# Designing a minibinder against a ketosteroid isomerase-related protein

The target is a ketosteroid isomerase-related protein from Actinomycetes.

Target sequence: MIRTSAATVHTYLTIVGTPGSDEDDLRGVLAPDVVYIEHPSPMSPHGRTHGREEMVAGFLAGKDLLKDQHVEVLQLVVDGDRVAAQSTWTGVVVHDVGALRAGTRLTAHMAGFFTVRDGLVTRHETYDCYEPFPLAPPRAS

Starting binder sequence: GDDDDDDDDDFFSAYFGELFASILAFLRFLLRKLKDSDDDDDEDVLTEKELKGFYAAVLFFKRFYANISEDDREETAEIIAELLKRVKKQYANR

Here is the predicted structure of the unmutated complex.
């Protein structure tokens, strides 16, 4: 009974950009049976639905693929255990991934819909609007 | 018709497809490089940059698997498995 629904969602959204964060921080705001629903976007053209372990794996992969991750929460709309969030995510590619070069800044504008119970996220449904990012031709470096 | 998952001309699919094609091309390049060095049995290994790129490609493949075509999934998984075997052998000898 420690966190409000708004505080839970704010913590959840910002963990990825918190220096020193790890999977225990993320697990600490996720219900064991959390459902993550990602609607189509340039990085996920068919969307996906995941549980807690896939969310944790994605968080860990993100820490290896990206640096300087940051989430800015622009607003939260709260109705009991339901929260809607407008936020922006940024991150910088660390290692070349095919034609996506190290140093590329990625930006997504996100609309998220959450259910929270007992200070834990039980559902996160997201619409991620990625800004276009360049795919570079081969280069000498 | 477009009554199944062959909508690869929509904006999202084309953007993702271009990125993944570049990743698959990179993985094919790495495999060719290692196969070309098999006869020497020397330590022609992936450079540090290539290893990091390979690791990043594996993470991308795992994270975005559901969004990759079935044919590409099969080819990519085979290439990754062969590369992992060769990379593990190199590290086991170090």
């Amino acid at each position: 009974m420690i966190r409000t629904s708004a505080a839970t969602v704010h913590t959840y959204l910002t963990i990825v950009g918190t220096p020193g964060s790890d999977e225990d921080d993320l697990r600490g705001v996720l219900a064991p049976d959390v459902v993550y629903i990602e609607h189509p976007s340039p990085m996920s053209p068919h969307g996906r639905t995941h549980g807690r372990e896939e969310m944790v794996a994605g968080f860990l992969a993100g820490k290896d693929l990206l640096k300087d991750q940051h989430v800015e929460v622009l607003q939260l709309v709260v109705d009991g255990d339901r929260v809607a969030a407008q936020s922006t995510w940024t991150g910088v590619v660390v290692h070349d991934v095919g034609a996506l070069r190290a140093g590329t800044r990625l930006t997504a504008h996100m609309a998220g819909f959450f259910t929270v119970r007992d200070g834990l996220v039980t559902r996160h449904e997201t619409y991620d609007c990625y800004e276009p990012f360049p795919l570079a031709p081969p280069r000498a470096s | 018709g477009d009554d199944d998952d062959d909508d690869d001309d929509d904006f999202f699919s084309a953007y993702f497809g271009e990125l993944f094609a570049s990743i698959l091309a990179f993985l094919r390049f790495l495999l060719r490089k290692l196969k070309d060095s098999d006869d020497d049995d020397d330590e022609d290994v992936l450079t540090e940059k290539e290893l990091k790129g390979f690791y990043a490609a594996v993470l991308f493949f795992k994270r975005f698997y559901a969004n990759i075509s079935e044919d590409d999934r099969e080819e990519t998984a085979e290439i990754i498995a062969e590369l992992l075997k060769r990379v593990k052998k190199q590290y086991a000898n170090r």

All structures and outcomes here are computed rather than measured, with each effect inferred by comparing predicted interfaces.

## The binder's first helix

After Phe16Ala, the predicted affinity for the target is much lower than that of the starting design. The binder's Phe16 rests against the target's Met43 and Pro45, and without it no reliable bound arrangement emerges. A methyl group probably cannot cover the nonpolar surface that the ring does.

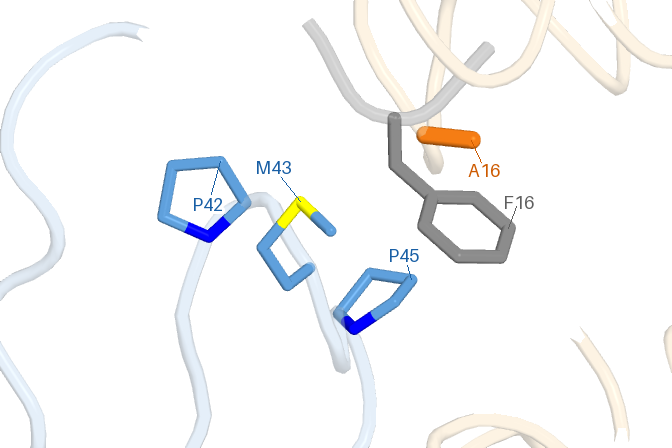
Phe16Ala beside the target's Pro42, Met43 and Pro45, with the old side chain gray, the new one orange and target residues blue. The close-ups each come from a single predicted structure, whose polar contacts are dashed; only those that persist from model to model count as bonds in the text.

The computed effect of Ser22Ala on binding is strongly unfavorable. The binder's Ser22 sits against the target's Gly98 and Ala99 and hydrogen bonds to the Ala99 backbone. Alanine lacks the hydroxyl for that bond, which may explain why the variant cannot be placed with confidence.

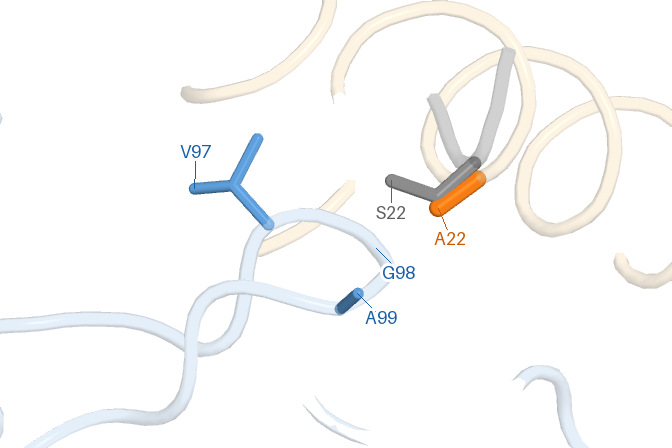
Ser22Ala beside the target's Val97, Gly98 and Ala99.

With Ser22Asp, the binder is predicted to hold the target far less tightly, and its position is again uncertain. Aspartate is polar, but it is larger than serine, charged, and normally unable to donate a hydrogen bond. The site seems to need a small hydroxyl group specifically.

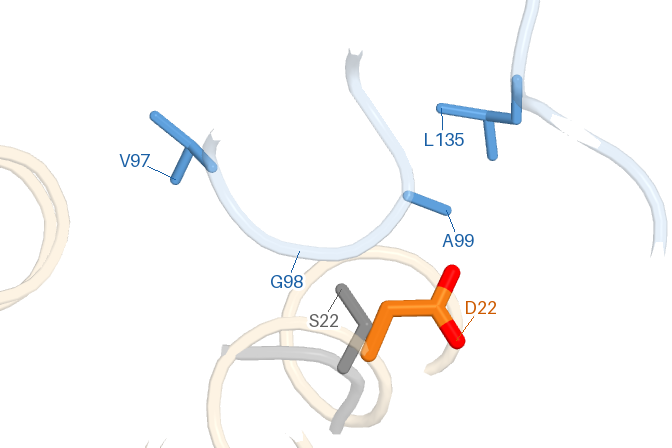
Ser22Asp with the target's Val97, Gly98, Ala99 and Leu135.

## The second helix near the target's His95

The Ala56Leu variant of the binder loses predicted affinity. Ala56, in the second helix, only grazes the target, whereas leucine presses against the target's Asp64, Leu65, His95 and Val97. Meanwhile, the binder's Leu59 loses the target's Leu65, and its Phe60 loses Val97. The added bulk seems to come at the expense of its neighbors' packing.

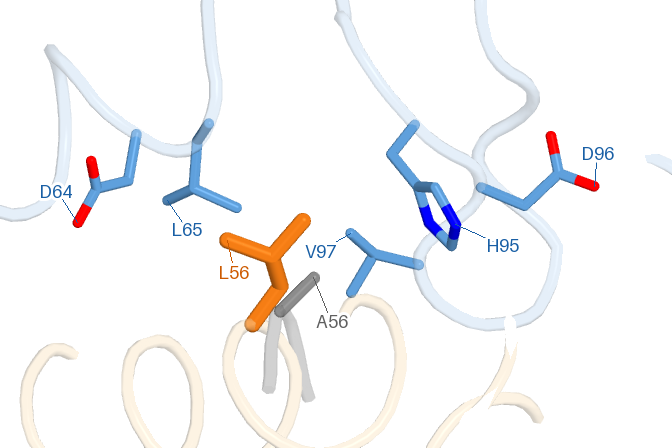
Ala56Leu among the target's Asp64, Leu65, His95, Asp96 and Val97.

## The first helix and the loop leading into it

What Ser13Pro does to modelled binding is strengthen it, and this variant becomes the best design so far. The binder's Ser13 brushes the target's Pro45 and His46, while proline makes no lasting contact. The binder's Phe12 and Phe60 even lose some packing, so contacts do not explain the gain. Proline may help by stiffening the loop just before the helix.

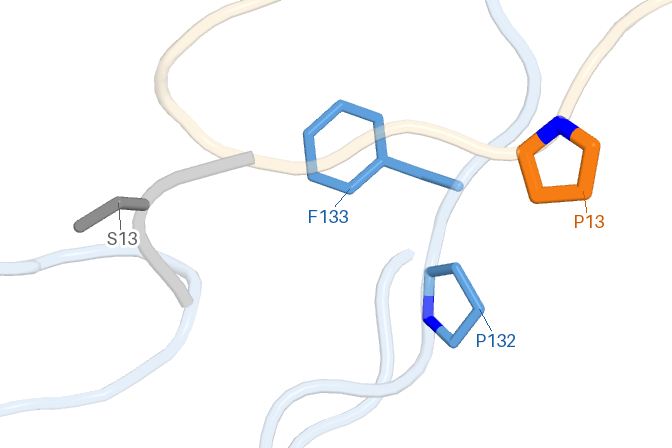
Ser13Pro near the target's Pro132 and Phe133, with the old binder laid onto the new pose.

As for Leu19Met, the binder ends up binding worse in the prediction than the best design so far. Its Leu19 nestles against the target's Leu100, Phe133 and Leu135. Methionine keeps the latter two but trades Leu100 for Met43. Branched leucine may fit this hydrophobic patch better than a flexible, unbranched chain.

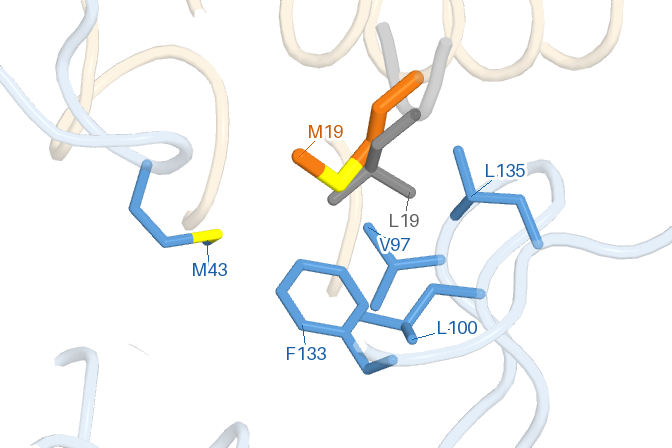
Leu19Met with the target's Met43, Leu100, Phe133 and Leu135.

After Glu18Tyr and Leu19His together, the expected affinity is far lower, and no dependable complex is found. Both replaced binder residues touch the target's Leu135. Putting a polar histidine into the hydrophobic patch is a plausible cause, but the tyrosine could also be responsible.

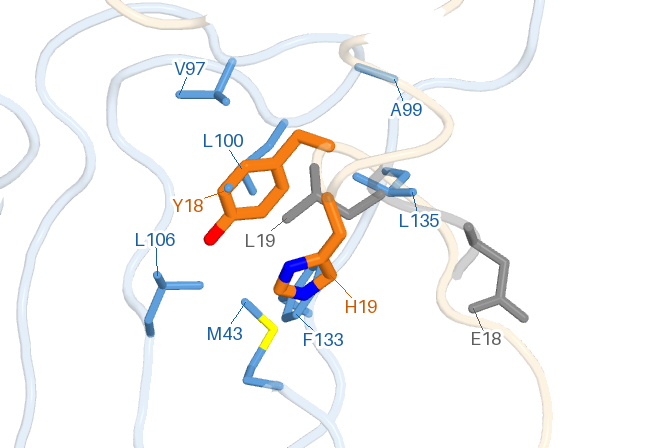
Glu18Tyr and Leu19His near the target's Leu100, Phe133 and Leu135, with the variant laid onto the earlier design's pose.

## The second helix near the target's Asp96

The predicted effect of Lys49Arg with Ala56Ile is unfavorable. The binder's Lys49 forms a salt bridge with the target's Asp96. Arginine keeps the charge but loses the bridge, only skimming the target's His95. Isoleucine adds bulk against the target's His95 and Val97, as leucine did at this position. Either mutation could account for the decline.

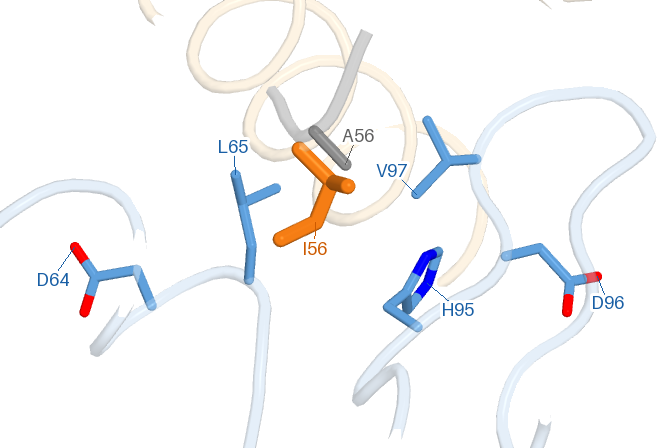
Ala56Ile among the target's Leu65, His95, Asp96 and Val97.

## The binder's loops and first helix

With Phe11Leu, the binder is expected to bind about as tightly as before, so the mutation is not kept. The binder's Phe11 has no stable contact, while leucine reaches the target's Pro134, Leu135 and Ala136. Elsewhere, the binder's Asn67 loses its hydrogen bond to the target's His46 backbone. New contacts do not automatically improve a design.

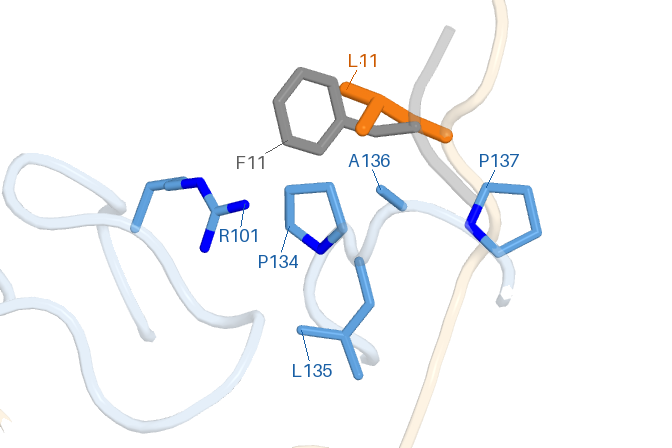
Phe11Leu beside the target's Pro134, Leu135 and Ala136.

The variant carrying Tyr15Phe and Asn67Leu loses computed affinity. At binder position 15, the ring moves from the target's Pro132 to Pro42, Phe133 and Leu135. At position 67, leucine still touches the target's Ser44 and Pro45 but cannot reproduce asparagine's hydrogen bonds to Ser44 and the His46 backbone. Losing those bonds is a likely cost, though the trial does not separate the two mutations.

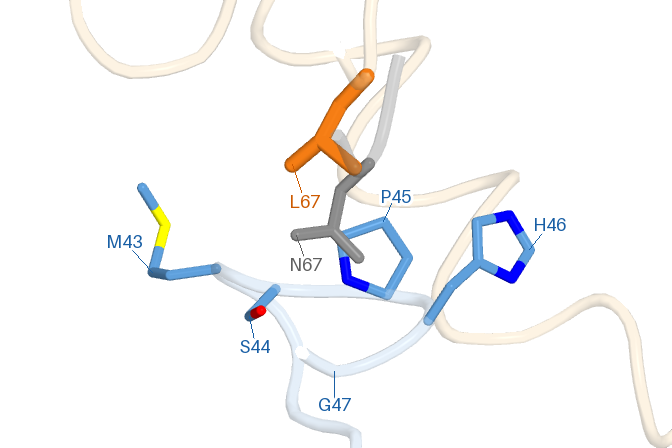
Asn67Leu beside the target's Ser44, Pro45 and His46.

What Ala14Gly does to predicted binding is leave it about as it is. Neither residue makes steady contact with the target from this binder loop position, which fits the neutral result. Alanine stays.

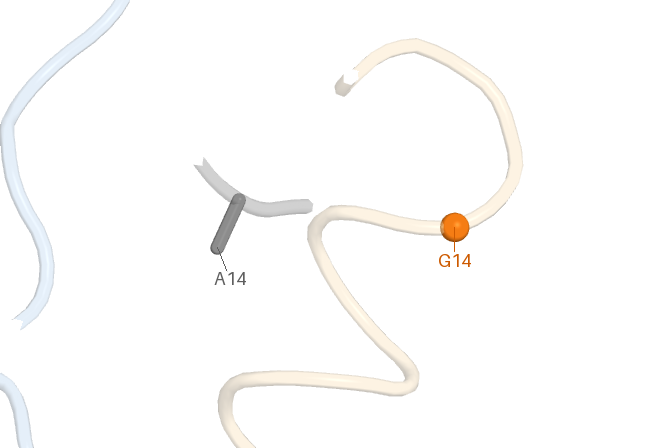
Ala14Gly, with the old binder laid onto the new pose and no target residue close enough to draw.

As for Ile23Leu with Phe26Tyr, the binder ends up with weaker modelled binding. Its residue 23 lies against the target's Val97 both before and after, and either ring at position 26 only just reaches the target's Gly98. These unchanged contacts do not explain the loss, but they show that even conservative substitutions can carry a cost.

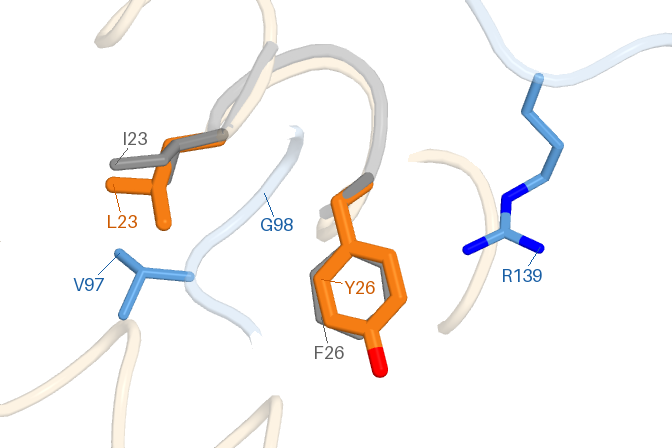
Ile23Leu and Phe26Tyr near the target's Val97 and Gly98.

After Phe12Ile and Phe16Tyr, the predicted affinity is lower. Binder position 12 goes from no steady contact to a light touch on the target's Phe133, Pro134 and Leu135. The binder's Tyr16 keeps the target's Pro45 and makes a backbone-to-backbone hydrogen bond with Pro42, but loses Met43. The added hydroxyl may suit this nonpolar spot poorly, although Ile12 could share the blame.

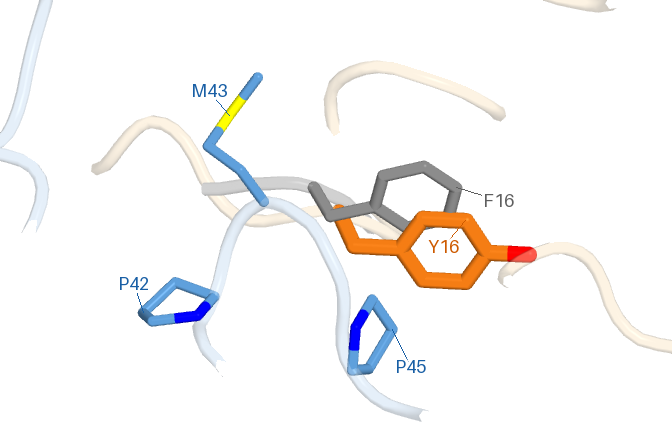
Phe16Tyr beside the target's Pro42, Met43 and Pro45.

## The middle of the second helix

The computed effect of Ala56Lys on binding is strongly unfavorable. Lysine leans on the target's His95, the binder shifts, and the salt bridge from its Lys49 to the target's Asp96 disappears. The binder's Asn67 also loses contacts. All three larger residues tried at position 56 appear in poorer designs, suggesting that there is little room here.

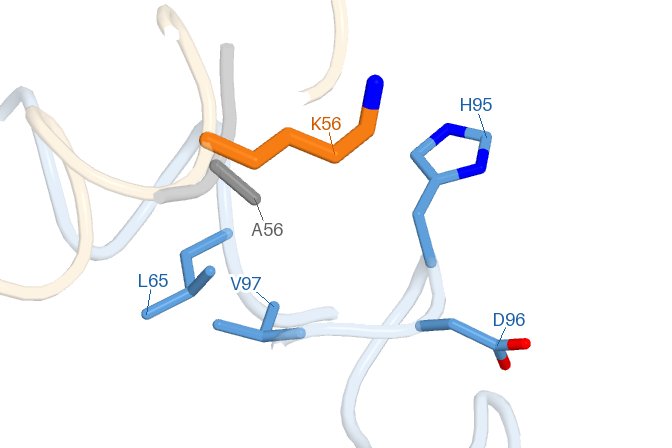
Ala56Lys among the target's Leu65, His95, Asp96 and Val97.

With Leu59Ile, the binder is predicted to grip the target more tightly, and the mutation joins Ser13Pro in the best design so far. The binder's Leu59 contacts only the target's Leu65, whereas isoleucine also reaches Ala61 and Asp64. The binder's Phe60 regains the target's Met43, and its Phe11 and Phe12 pick up contacts, although Asn67 loses its bond to the target's His46. Branching closer to the backbone seems to fit this target helix better without adding volume.

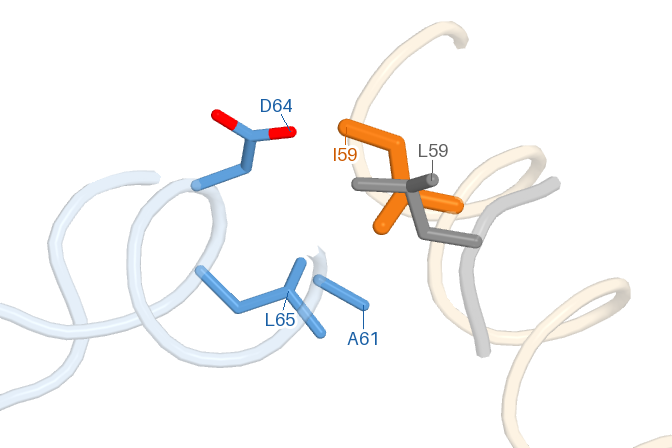
Leu59Ile against the target's Ala61, Asp64 and Leu65.

## The two edges of the interface

The variant combining Phe12Met and Ser22Tyr loses much of its predicted affinity and has no trustworthy bound position. In the best design so far, the binder's Phe12 lies along the target's Leu135, Ala136 and Pro137, with a backbone hydrogen bond to Leu135. The binder's Ser22 still bonds to the target's Ala99. Given the earlier results at position 22, bulky tyrosine is the likelier cause, though this trial cannot isolate it.

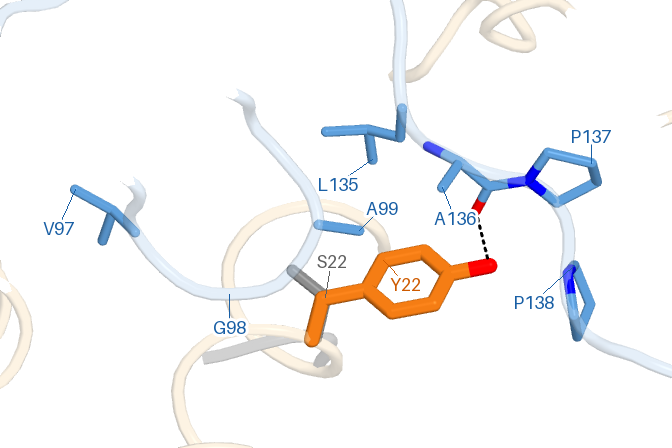
Ser22Tyr near the target's Val97, Gly98, Ala99 and Leu135.

What Arg63Met does to computed binding is leave it roughly unchanged, so arginine stays. Methionine removes a positive charge close to the target's Arg48, and its backbone hydrogen bonds to that residue. However, it keeps only the target's Gly58 as a packing partner, losing Ala61, and the binder shifts. Relief from repulsion may be offset by lost packing.

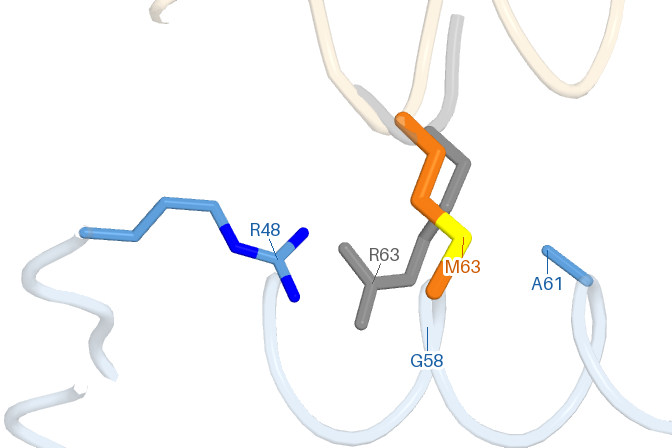
Arg63Met with the target's Arg48, Gly58 and Ala61.

As for Asp10Met, the binder is expected to bind about as well as before, and the mutation is set aside. The binder's Asp10 touches the target's Pro137, while methionine finds no consistent partner. That peripheral contact apparently contributes little.

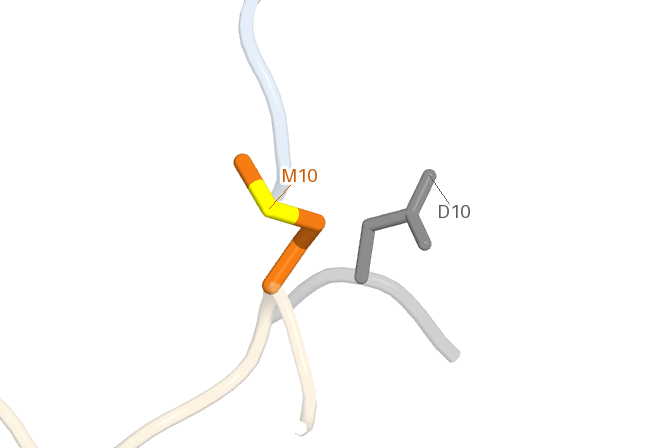
Asp10Met, with the old binder laid onto the new pose and no target residue close enough to draw.

After Tyr15Met and Ala66Glu, the predicted affinity is higher, and both are carried forward. At binder position 15, methionine keeps the target's Pro42 and exchanges Pro132 for Phe133, a good partner for a nonpolar chain. The binder's Ala66 has no steady contact, but glutamate reaches the target's His50, packing against it and forming a hydrogen bond. The binder's Leu19 also gains the target's Met43, and its Asn67 recovers the bond to His46, while Phe11 loses contacts. Either mutation, or both, could drive the improvement.

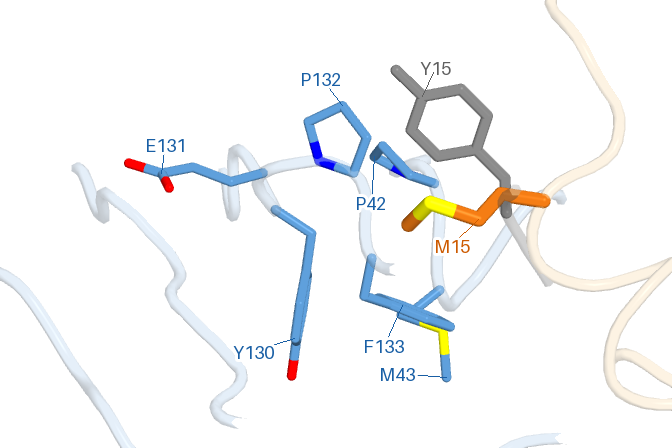
Tyr15Met near the target's Pro42, Met43, Pro132 and Phe133.

## The whole interface

The best design overall carries Ser13Pro, Tyr15Met, Leu59Ile and Ala66Glu. It is predicted to bind far better than the starting design, with a confidently modelled interface.

Final binder sequence: GDDDDDDDDDFFPAMFGELFASILAFLRFLLRKLKDSDDDDDEDVLTEKELKGFYAAVIFFKRFYENISEDDREETAEIIAELLKRVKKQYANR

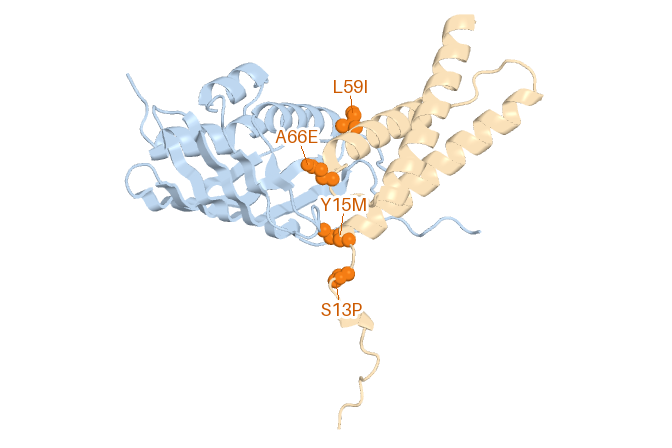
The final complex, with the target pale blue, the binder pale orange and the side chains that differ from the start as orange spheres.

The predictions favor a hydrophobic center with a few well-placed polar contacts around it. On the binder's first helix, Phe16 covers the target's Met43 and Pro45, Leu19 meets Met43, Leu100, Phe133 and Leu135, and Ile23 meets Val97. Position 22 needs a small hydroxyl, as in serine, to bond to the target's Ala99 backbone. Proline is favored at position 13, just before the helix.

On the second helix, the predictions favor a small residue at 56 and isoleucine at 59, against the target's Ala61, Asp64 and Leu65. The binder's Phe60 and Phe64 add packing on the target's Met43, though neither was mutated. Evidence from paired mutations, which is less direct, supports binder Met15 against the target's Pro42 and Phe133, Lys49 opposite Asp96, Glu66 opposite His50, and Asn67 beside Ser44 and His46.

The predictions argue against shrinking the binder's Phe16, replacing Leu19 or Ser22, and enlarging Ala56, especially to lysine. The single changes at binder positions 10, 11, 14 and 63 make little predicted difference.